# Side-chain swaps in a minibinder against a DUF2789 family protein

A tryptophan stands out on the helical surface of this target, a bacterial DUF2789 family protein. Leucines lie beside it, and glutamines, a glutamate and an asparagine add polar groups to the site. The binder is a 91-residue miniprotein that meets this surface mainly through its second and fourth helices.

Target sequence: MTIAEFIDNKAPQLAMYGKAFLSDELDFHEVQLYLWDTLEEWQLLIPSSEAQTETETVFWHLLHSFNKWPDWMIRGNQYLCQQLHACCDFLSLGGQMPSGCIGIRP

Starting binder sequence: QKRSKNFPENLKQGDVASLGEGEWKIYFVAFVHLITASNELAAKGITDVEVVVAAALAALKKEVVFTDDEIEGLRVLLQKVYRKFQRLKNQ

A model of the two together, with the target as the first chain:
Amino acid sequence: MTIAEFIDNKAPQLAMYGKAFLSDELDFHEVQLYLWDTLEEWQLLIPSSEAQTETETVFWHLLHSFNKWPDWMIRGNQYLCQQLHACCDFLSLGGQMPSGCIGIRP
Amino acid sequence: QKRSKNFPENLKQGDVASLGEGEWKIYFVAFVHLITASNELAAKGITDVEVVVAAALAALKKEVVFTDDEIEGLRVLLQKVYRKFQRLKNQ
């Protein structure tokens, strides 16, 4: 499985978890478990020097953001919530890459 | 309801079941550092669990201050995670 194939499979899932969390339909703990499982799957990939796409950059930005901030800040800060929702939309629907995404590949 | 077996099982290790939200975030960041250290050292032919985990913790300590007990818990966790992945990669 290539990095691009991994991201294409996981990005819609992350967007789904993120949107559900941002709309109070999913507990933050469920997001945390998904992030951990995603890193476990990532660690099993063969190391690669593939260039990061915009999708992968947004994917890692969103993943790290859900871990960086407490749940009450993500839901309660309008700027942060709007940015992360835009990241979810990009990962699920495509379109224009949200500004300010800095996604470091682990 | 069932989640990742790895994550819940880690929580039941000693005082792990009482971890707060901040502690969960630290464990996740520690896991990110483990992946980074594993890849960097593997490129140099180094896969010894103690060396890889020590490198991950050294990187983490640049960002976060820990008590001795916290570091020991993280070390045990990361060693278990790394050994699991080495077994899975060899299958």

Every structure and every effect on binding described here comes from computation, not from experiment. Each mutant makes one swap in the incumbent, meaning the best design so far, and is compared with it. Swaps are always in the binder.

## F28N

Problem: Binder Phe28, on helix 2, rests against the target's Leu35, Trp36, Leu39, Leu63 and Asn67. What happens when it becomes asparagine?

Solution: Computed binding goes down sharply, and the starting design remains the incumbent. The mutant cannot be placed reliably on the target, so its contacts are unknown. A short, polar amide is probably a poor substitute for a ring in such greasy surroundings.

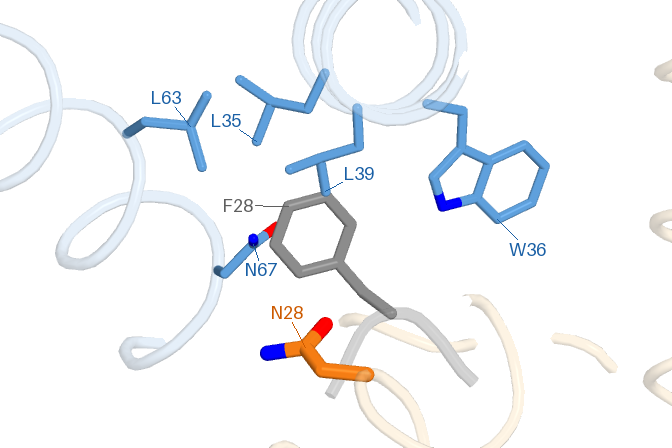
F28N, with the old side chain in gray, the new one in orange, and target Leu35, Trp36, Leu39, Leu63 and Asn67 in blue. Dashes in these pictures mark polar contacts in a single prediction; only those that persist from model to model count as bonds in the text.

## W24F

Problem: Binder Trp24, on helix 2, lies against target Gln32. How does the smaller ring of phenylalanine compare?

Solution: The mutant ranks far better and becomes the incumbent. Phe24 keeps target Gln32 and also reaches Trp36. Contacts shift elsewhere too: binder Glu21 gains a hydrogen bond to the backbone of target Asp71, and binder Phe31 meets target Gln43, while the losses include the salt bridge from binder Arg3 to target Glu30. Removing the bulky indole may let the helix settle more comfortably.

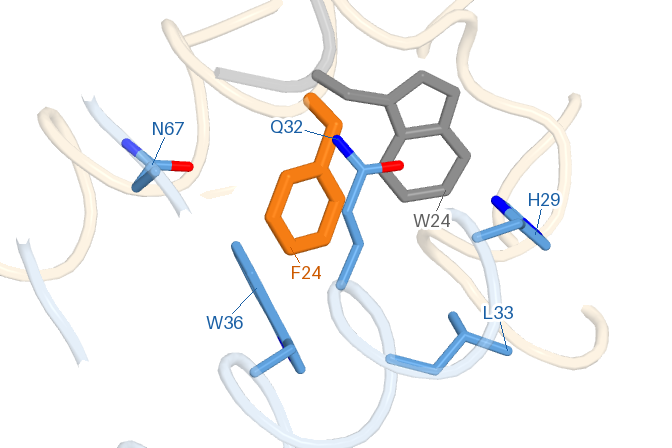
W24F beside target His29, Gln32, Leu33, Trp36 and Asn67.

## F28M

Problem: Binder Phe28 sits among the target's leucines, Trp36 and Asn67. What does methionine, hydrophobic but flexible, do in its place?

Solution: The swap is predicted to impair binding severely and is dropped. Met28 holds most of the ring's contacts but misses target Leu63, and binder Glu21 and Lys25 lose hydrogen bonds to the target. Hydrophobicity alone seems insufficient here: the breadth and rigidity of the ring probably matter as well.

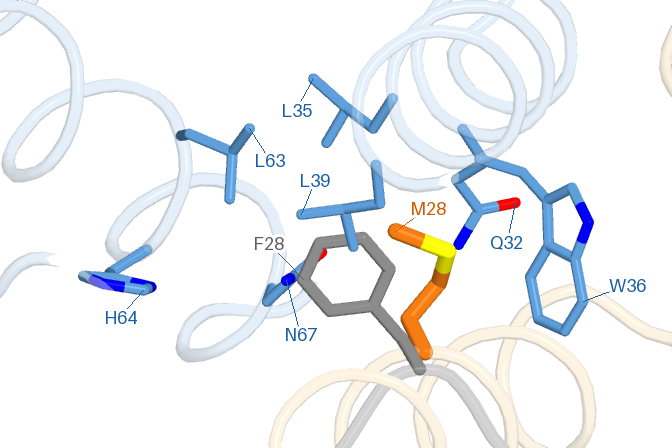
F28M among target Leu35, Trp36, Leu39, Leu63 and Asn67.

## K84Y

Problem: Binder Lys84, on helix 4, forms a salt bridge with target Glu40. What follows from putting tyrosine there?

Solution: Expected affinity is greatly reduced, so lysine stays. Tyr84 only grazes target Glu40, and binder Phe31 loses target Gln43, although binder Val32 picks up target Leu39. The missing charge pair and the awkward bulk of a ring are both possible causes, and this mutant alone cannot separate them.

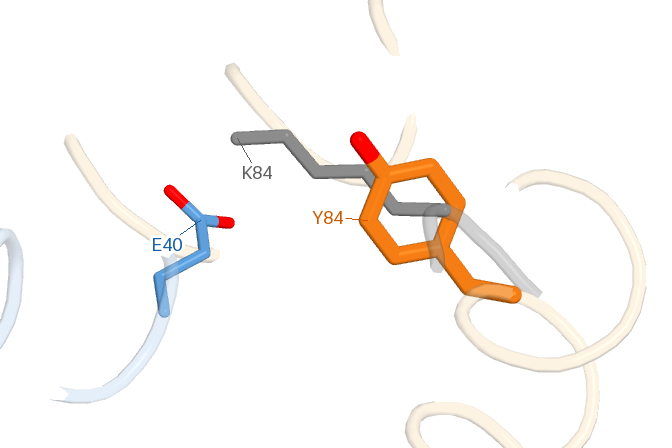
K84Y next to target Glu40.

## F85A

Problem: Binder Phe85, on helix 4, leans on target Gln43 and Leu44. What is the effect of cutting it back to alanine?

Solution: Computed binding goes up, and F85A joins W24F in the incumbent. Ala85 still touches target Gln43 but gives up Leu44, while binder Lys89 gains a hydrogen bond to the backbone of target Gln43. The smaller side chain may let this end of the helix sit more favorably.

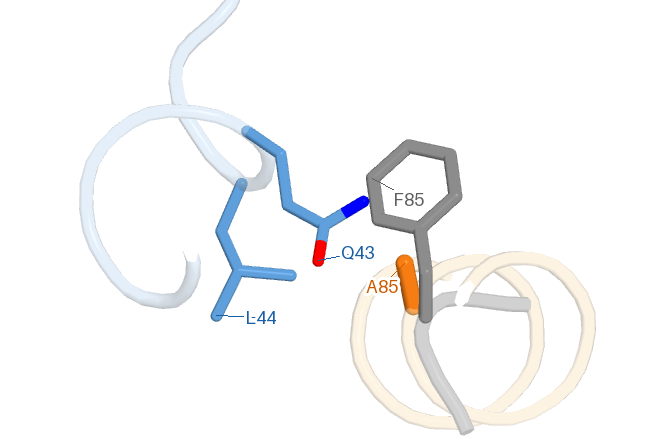
F85A with target Gln43 and Leu44.

## E21S

Problem: Binder Glu21, on helix 2, touches the target's own Phe28 and makes a backbone hydrogen bond to target Gln32. It also bonds to the backbone of target Asp71, close to that residue's negative charge. How does serine fare?

Solution: The ranking hardly moves, and the incumbent stands. Ser21 keeps the backbone bond and adds a side-chain bond to target Gln32, but leaves target Phe28 and Asp71. The new bond and relief from charge repulsion may offset the lost contacts.

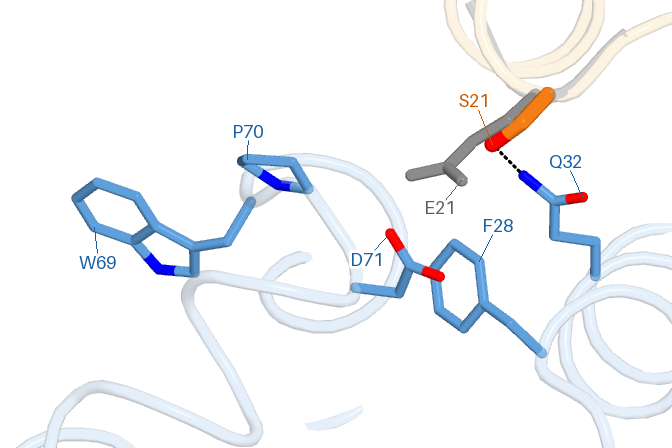
E21S near target Phe28, Gln32, Trp69, Pro70 and Asp71.

## N39V

Problem: Binder Asn39, far along helix 2, contacts Pro47 in a target loop. What does valine, similar in size but nonpolar, do here?

Solution: This mutant ranks far worse and is set aside. No dependable model of the complex emerges, so contacts cannot explain the drop. The position may need a polar amide, or may lack room for a side chain that branches so close to the backbone.

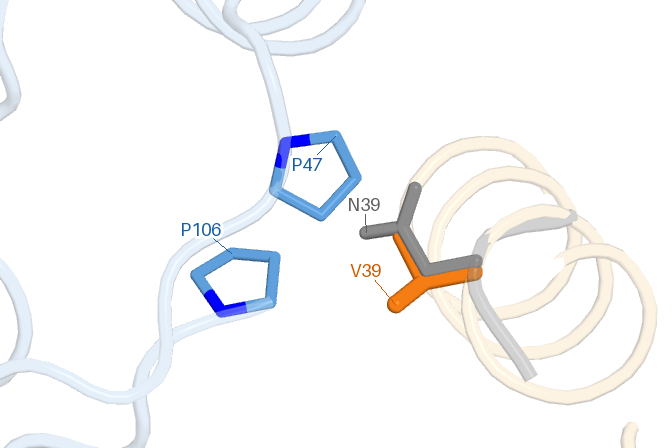
N39V laid onto the earlier design's pose, with target Pro47 and Pro106.

## N39Y

Problem: Tyrosine offers a ring and a hydroxyl where binder Asn39 meets target Pro47. How does the design respond?

Solution: A large loss of affinity is predicted, and Asn39 is retained. Again the binder's placement is too uncertain to read contacts from. Aromatic rings often stack well on proline, but the valine and tyrosine results together suggest that this spot prefers the compact, polar shape of asparagine.

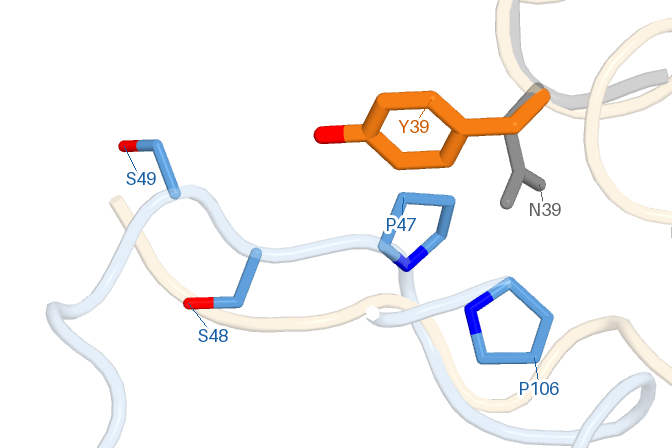
N39Y laid onto the earlier design's pose, with target Pro47, Ser48, Ser49 and Pro106.

## K84E

Problem: Binder Lys84 still pairs with target Glu40. What happens when glutamate reverses its charge?

Solution: Computed binding is about the same, and the swap is not carried forward. Glu84 makes no lasting contact with the target, so the salt bridge appears dispensable. The tyrosine penalty therefore more likely comes from the ring, though the comparison is imperfect because that mutant still has binder Phe85 next door.

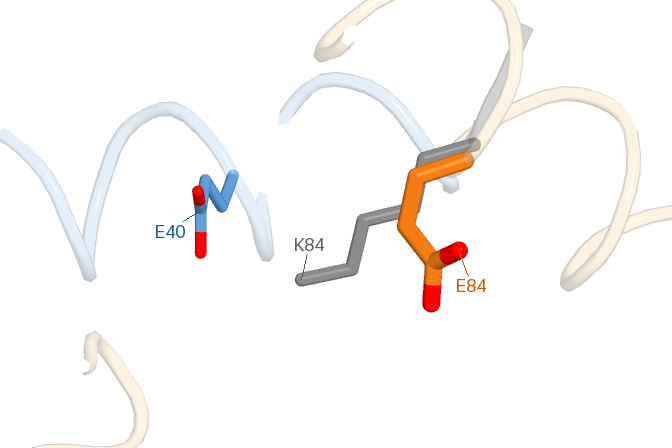
K84E next to target Glu40.

## V81Y

Problem: Binder Val81, on helix 4, only brushes target Trp36 and Gln43. What comes of giving it the reach of tyrosine?

Solution: The swap is predicted to impair binding, so valine stays. Tyr81 does settle against target Trp36 and Glu40, but hydrogen bonds vanish between binder Glu21 and target Gln32, and between binder Lys25 and target Phe66. The added bulk may buy local contact at the cost of shifting helix 2.

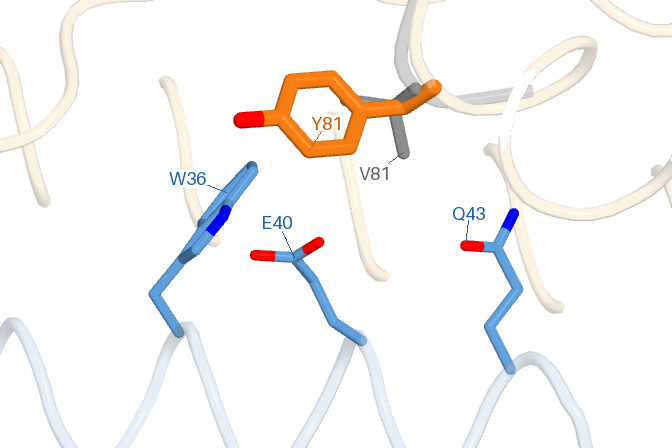
V81Y with target Trp36, Glu40 and Gln43.

## L19P

Problem: Binder Leu19, in the loop before helix 2, has only a glancing contact with target His29. What does proline, which restricts the backbone, change?

Solution: The mutant ranks level with the incumbent and is not adopted. Pro19 has no persistent target partner. Binder Leu11 and Phe24 gain contact with target Leu33 and Leu35, respectively, while binder Ala17, Glu21 and Lys25 lose hydrogen bonds. These changes plausibly cancel.

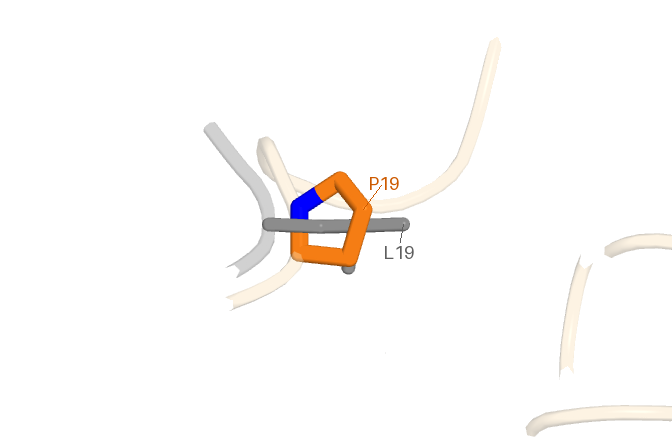
L19P, with no target residue close enough to be drawn.

## Y27A

Problem: Binder Tyr27, on helix 2, presses against target Trp36. How does the design fare with alanine's methyl group instead?

Solution: The swap is expected to enhance affinity, and the incumbent now carries W24F, F85A and Y27A. Ala27 still contacts target Trp36, and binder Lys25 loses a hydrogen bond to the backbone of target Asn67. No new contact explains the gain; perhaps the target's tryptophan is simply less crowded.

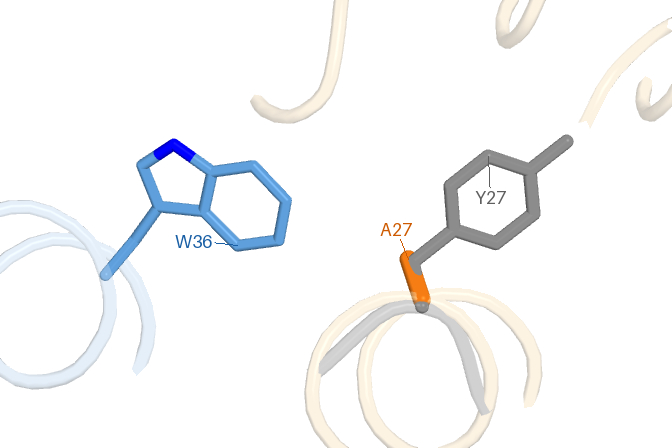
Y27A against target Trp36.

## K25T

Problem: Binder Lys25, on helix 2, lies along target Asn67, bonds to it through its own backbone, and also bonds to the backbone of target Trp69. What does the shorter threonine do?

Solution: Predicted binding holds steady, and lysine remains. Thr25 preserves the interactions with target Asn67 but loses the bond to Trp69. That bond probably adds little, as is common when water competes for the same groups.

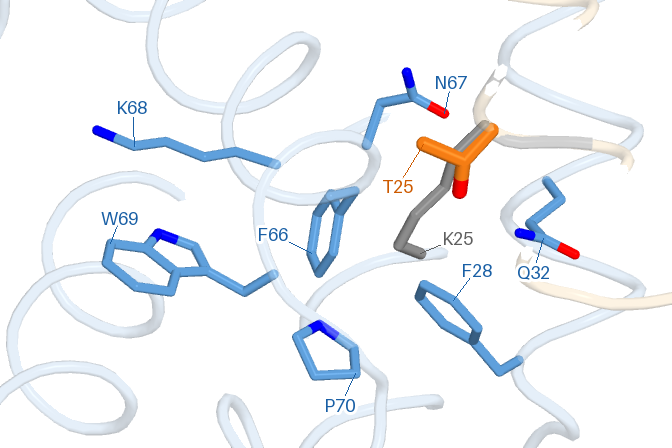
K25T near target Phe66, Asn67, Lys68, Trp69 and Pro70.

## E21L

Problem: Binder Glu21 contacts target Phe28, Gln32 and the like-charged Asp71. What if it becomes a nonpolar leucine?

Solution: There is no appreciable change in computed binding, so the incumbent is kept. Leu21 retains target Phe28 and the backbone bond to Gln32, but leaves Asp71. Glutamate, serine and leucine all make that backbone bond, which suggests that side-chain identity matters little here.

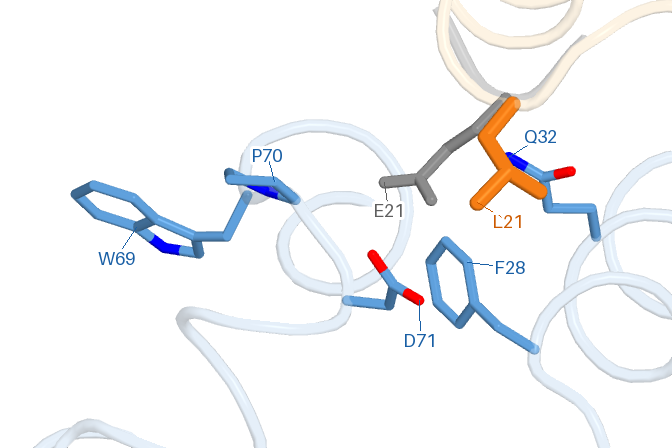
E21L near target Phe28, Gln32, Trp69, Pro70 and Asp71.

## L34N

Problem: Binder Leu34, on helix 2, just skims target Gln43. What is the effect of a polar asparagine?

Solution: Mutant and incumbent rank about equally, and leucine stays. Asn34 forms no stable contact with the target. The position probably lies too far toward the edge of the interface for this change to count.

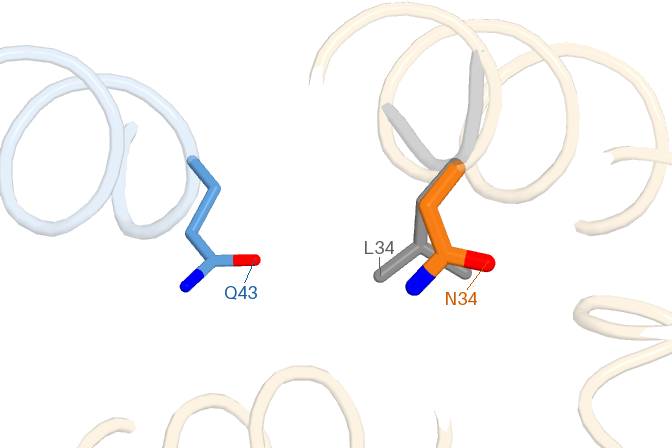
L34N beside target Gln43.

## F24Q

Problem: Binder Phe24 touches target Gln32 and Trp36. What happens when glutamine replaces the ring?

Solution: Expected affinity is essentially unchanged, and Phe24 is kept. Gln24 contacts target Gln32 but not Trp36. Binder Phe28 also loses that tryptophan, while binder Val81 gains it and binder Lys25 regains its bond to the backbone of target Asn67. The benefit of W24F may thus owe more to removing the indole than to new aromatic contact, although the surrounding design has since changed.

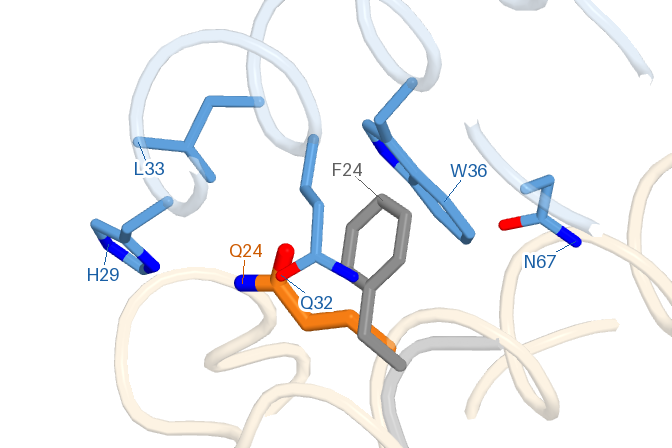
F24Q beside target His29, Gln32, Leu33, Trp36 and Asn67.

## K25N

Problem: Binder Lys25 engages target Asn67 and the backbone of Trp69. How does a neutral asparagine compare?

Solution: Computed binding stays about where it is, and so does the incumbent. Like threonine, Asn25 rests on target Asn67 and keeps the backbone bond to it, without reaching Trp69. Neither lysine's length nor its charge seems necessary.

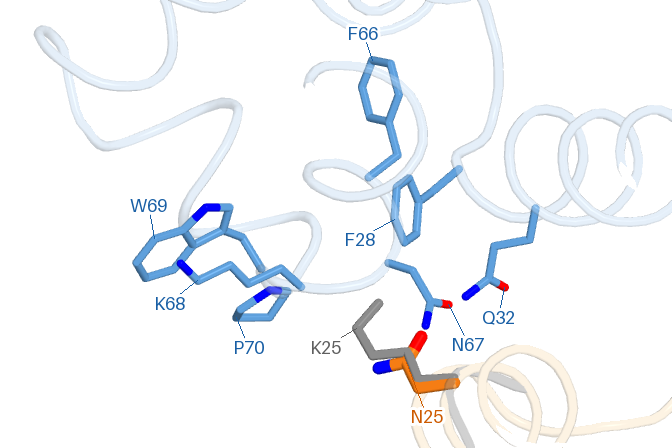
K25N near target Phe66, Asn67, Lys68, Trp69 and Pro70.

## The resulting design

The best design of the series carries W24F, Y27A and F85A. It ranks far better than the start, and its interface is modelled with confidence.

Final binder sequence: QKRSKNFPENLKQGDVASLGEGEFKIAFVAFVHLITASNELAAKGITDVEVVVAAALAALKKEVVFTDDEIEGLRVLLQKVYRKAQRLKNQ

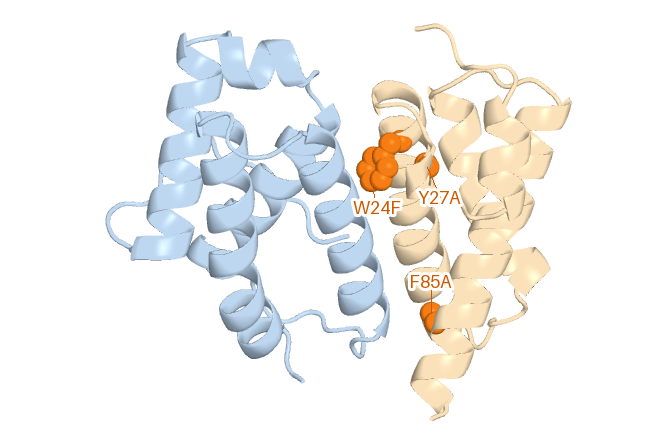
The whole final complex, with the target in pale blue, the binder in pale orange and the side chains that differ from the start as orange spheres.

## What this target wants from a binder

The predictions favor a helix that lays hydrophobic side chains across target Trp36 and its neighboring leucines. Binder position 28 does best with phenylalanine, which reaches target Leu63 where methionine does not, and position 39 with asparagine beside target Pro47. Between them, binder Phe31 and Ile35 cover target Leu39 and Gln43, while binder Leu88 and Lys89 on helix 4 meet target Leu44. None of these last residues is swapped, so their importance rests on modelled contacts alone.

Around this core, the predictions favor modest size: phenylalanine or glutamine at binder position 24, alanine at 27 and 85, and valine at 81. Binder positions 19, 21, 25 and 34 tolerate the swaps tried, and 84 accepts either charge. The choices to avoid are giving up binder Phe28 or Asn39, and adding bulk with tryptophan at 24, phenylalanine at 85, or tyrosine at 27, 81 or 84.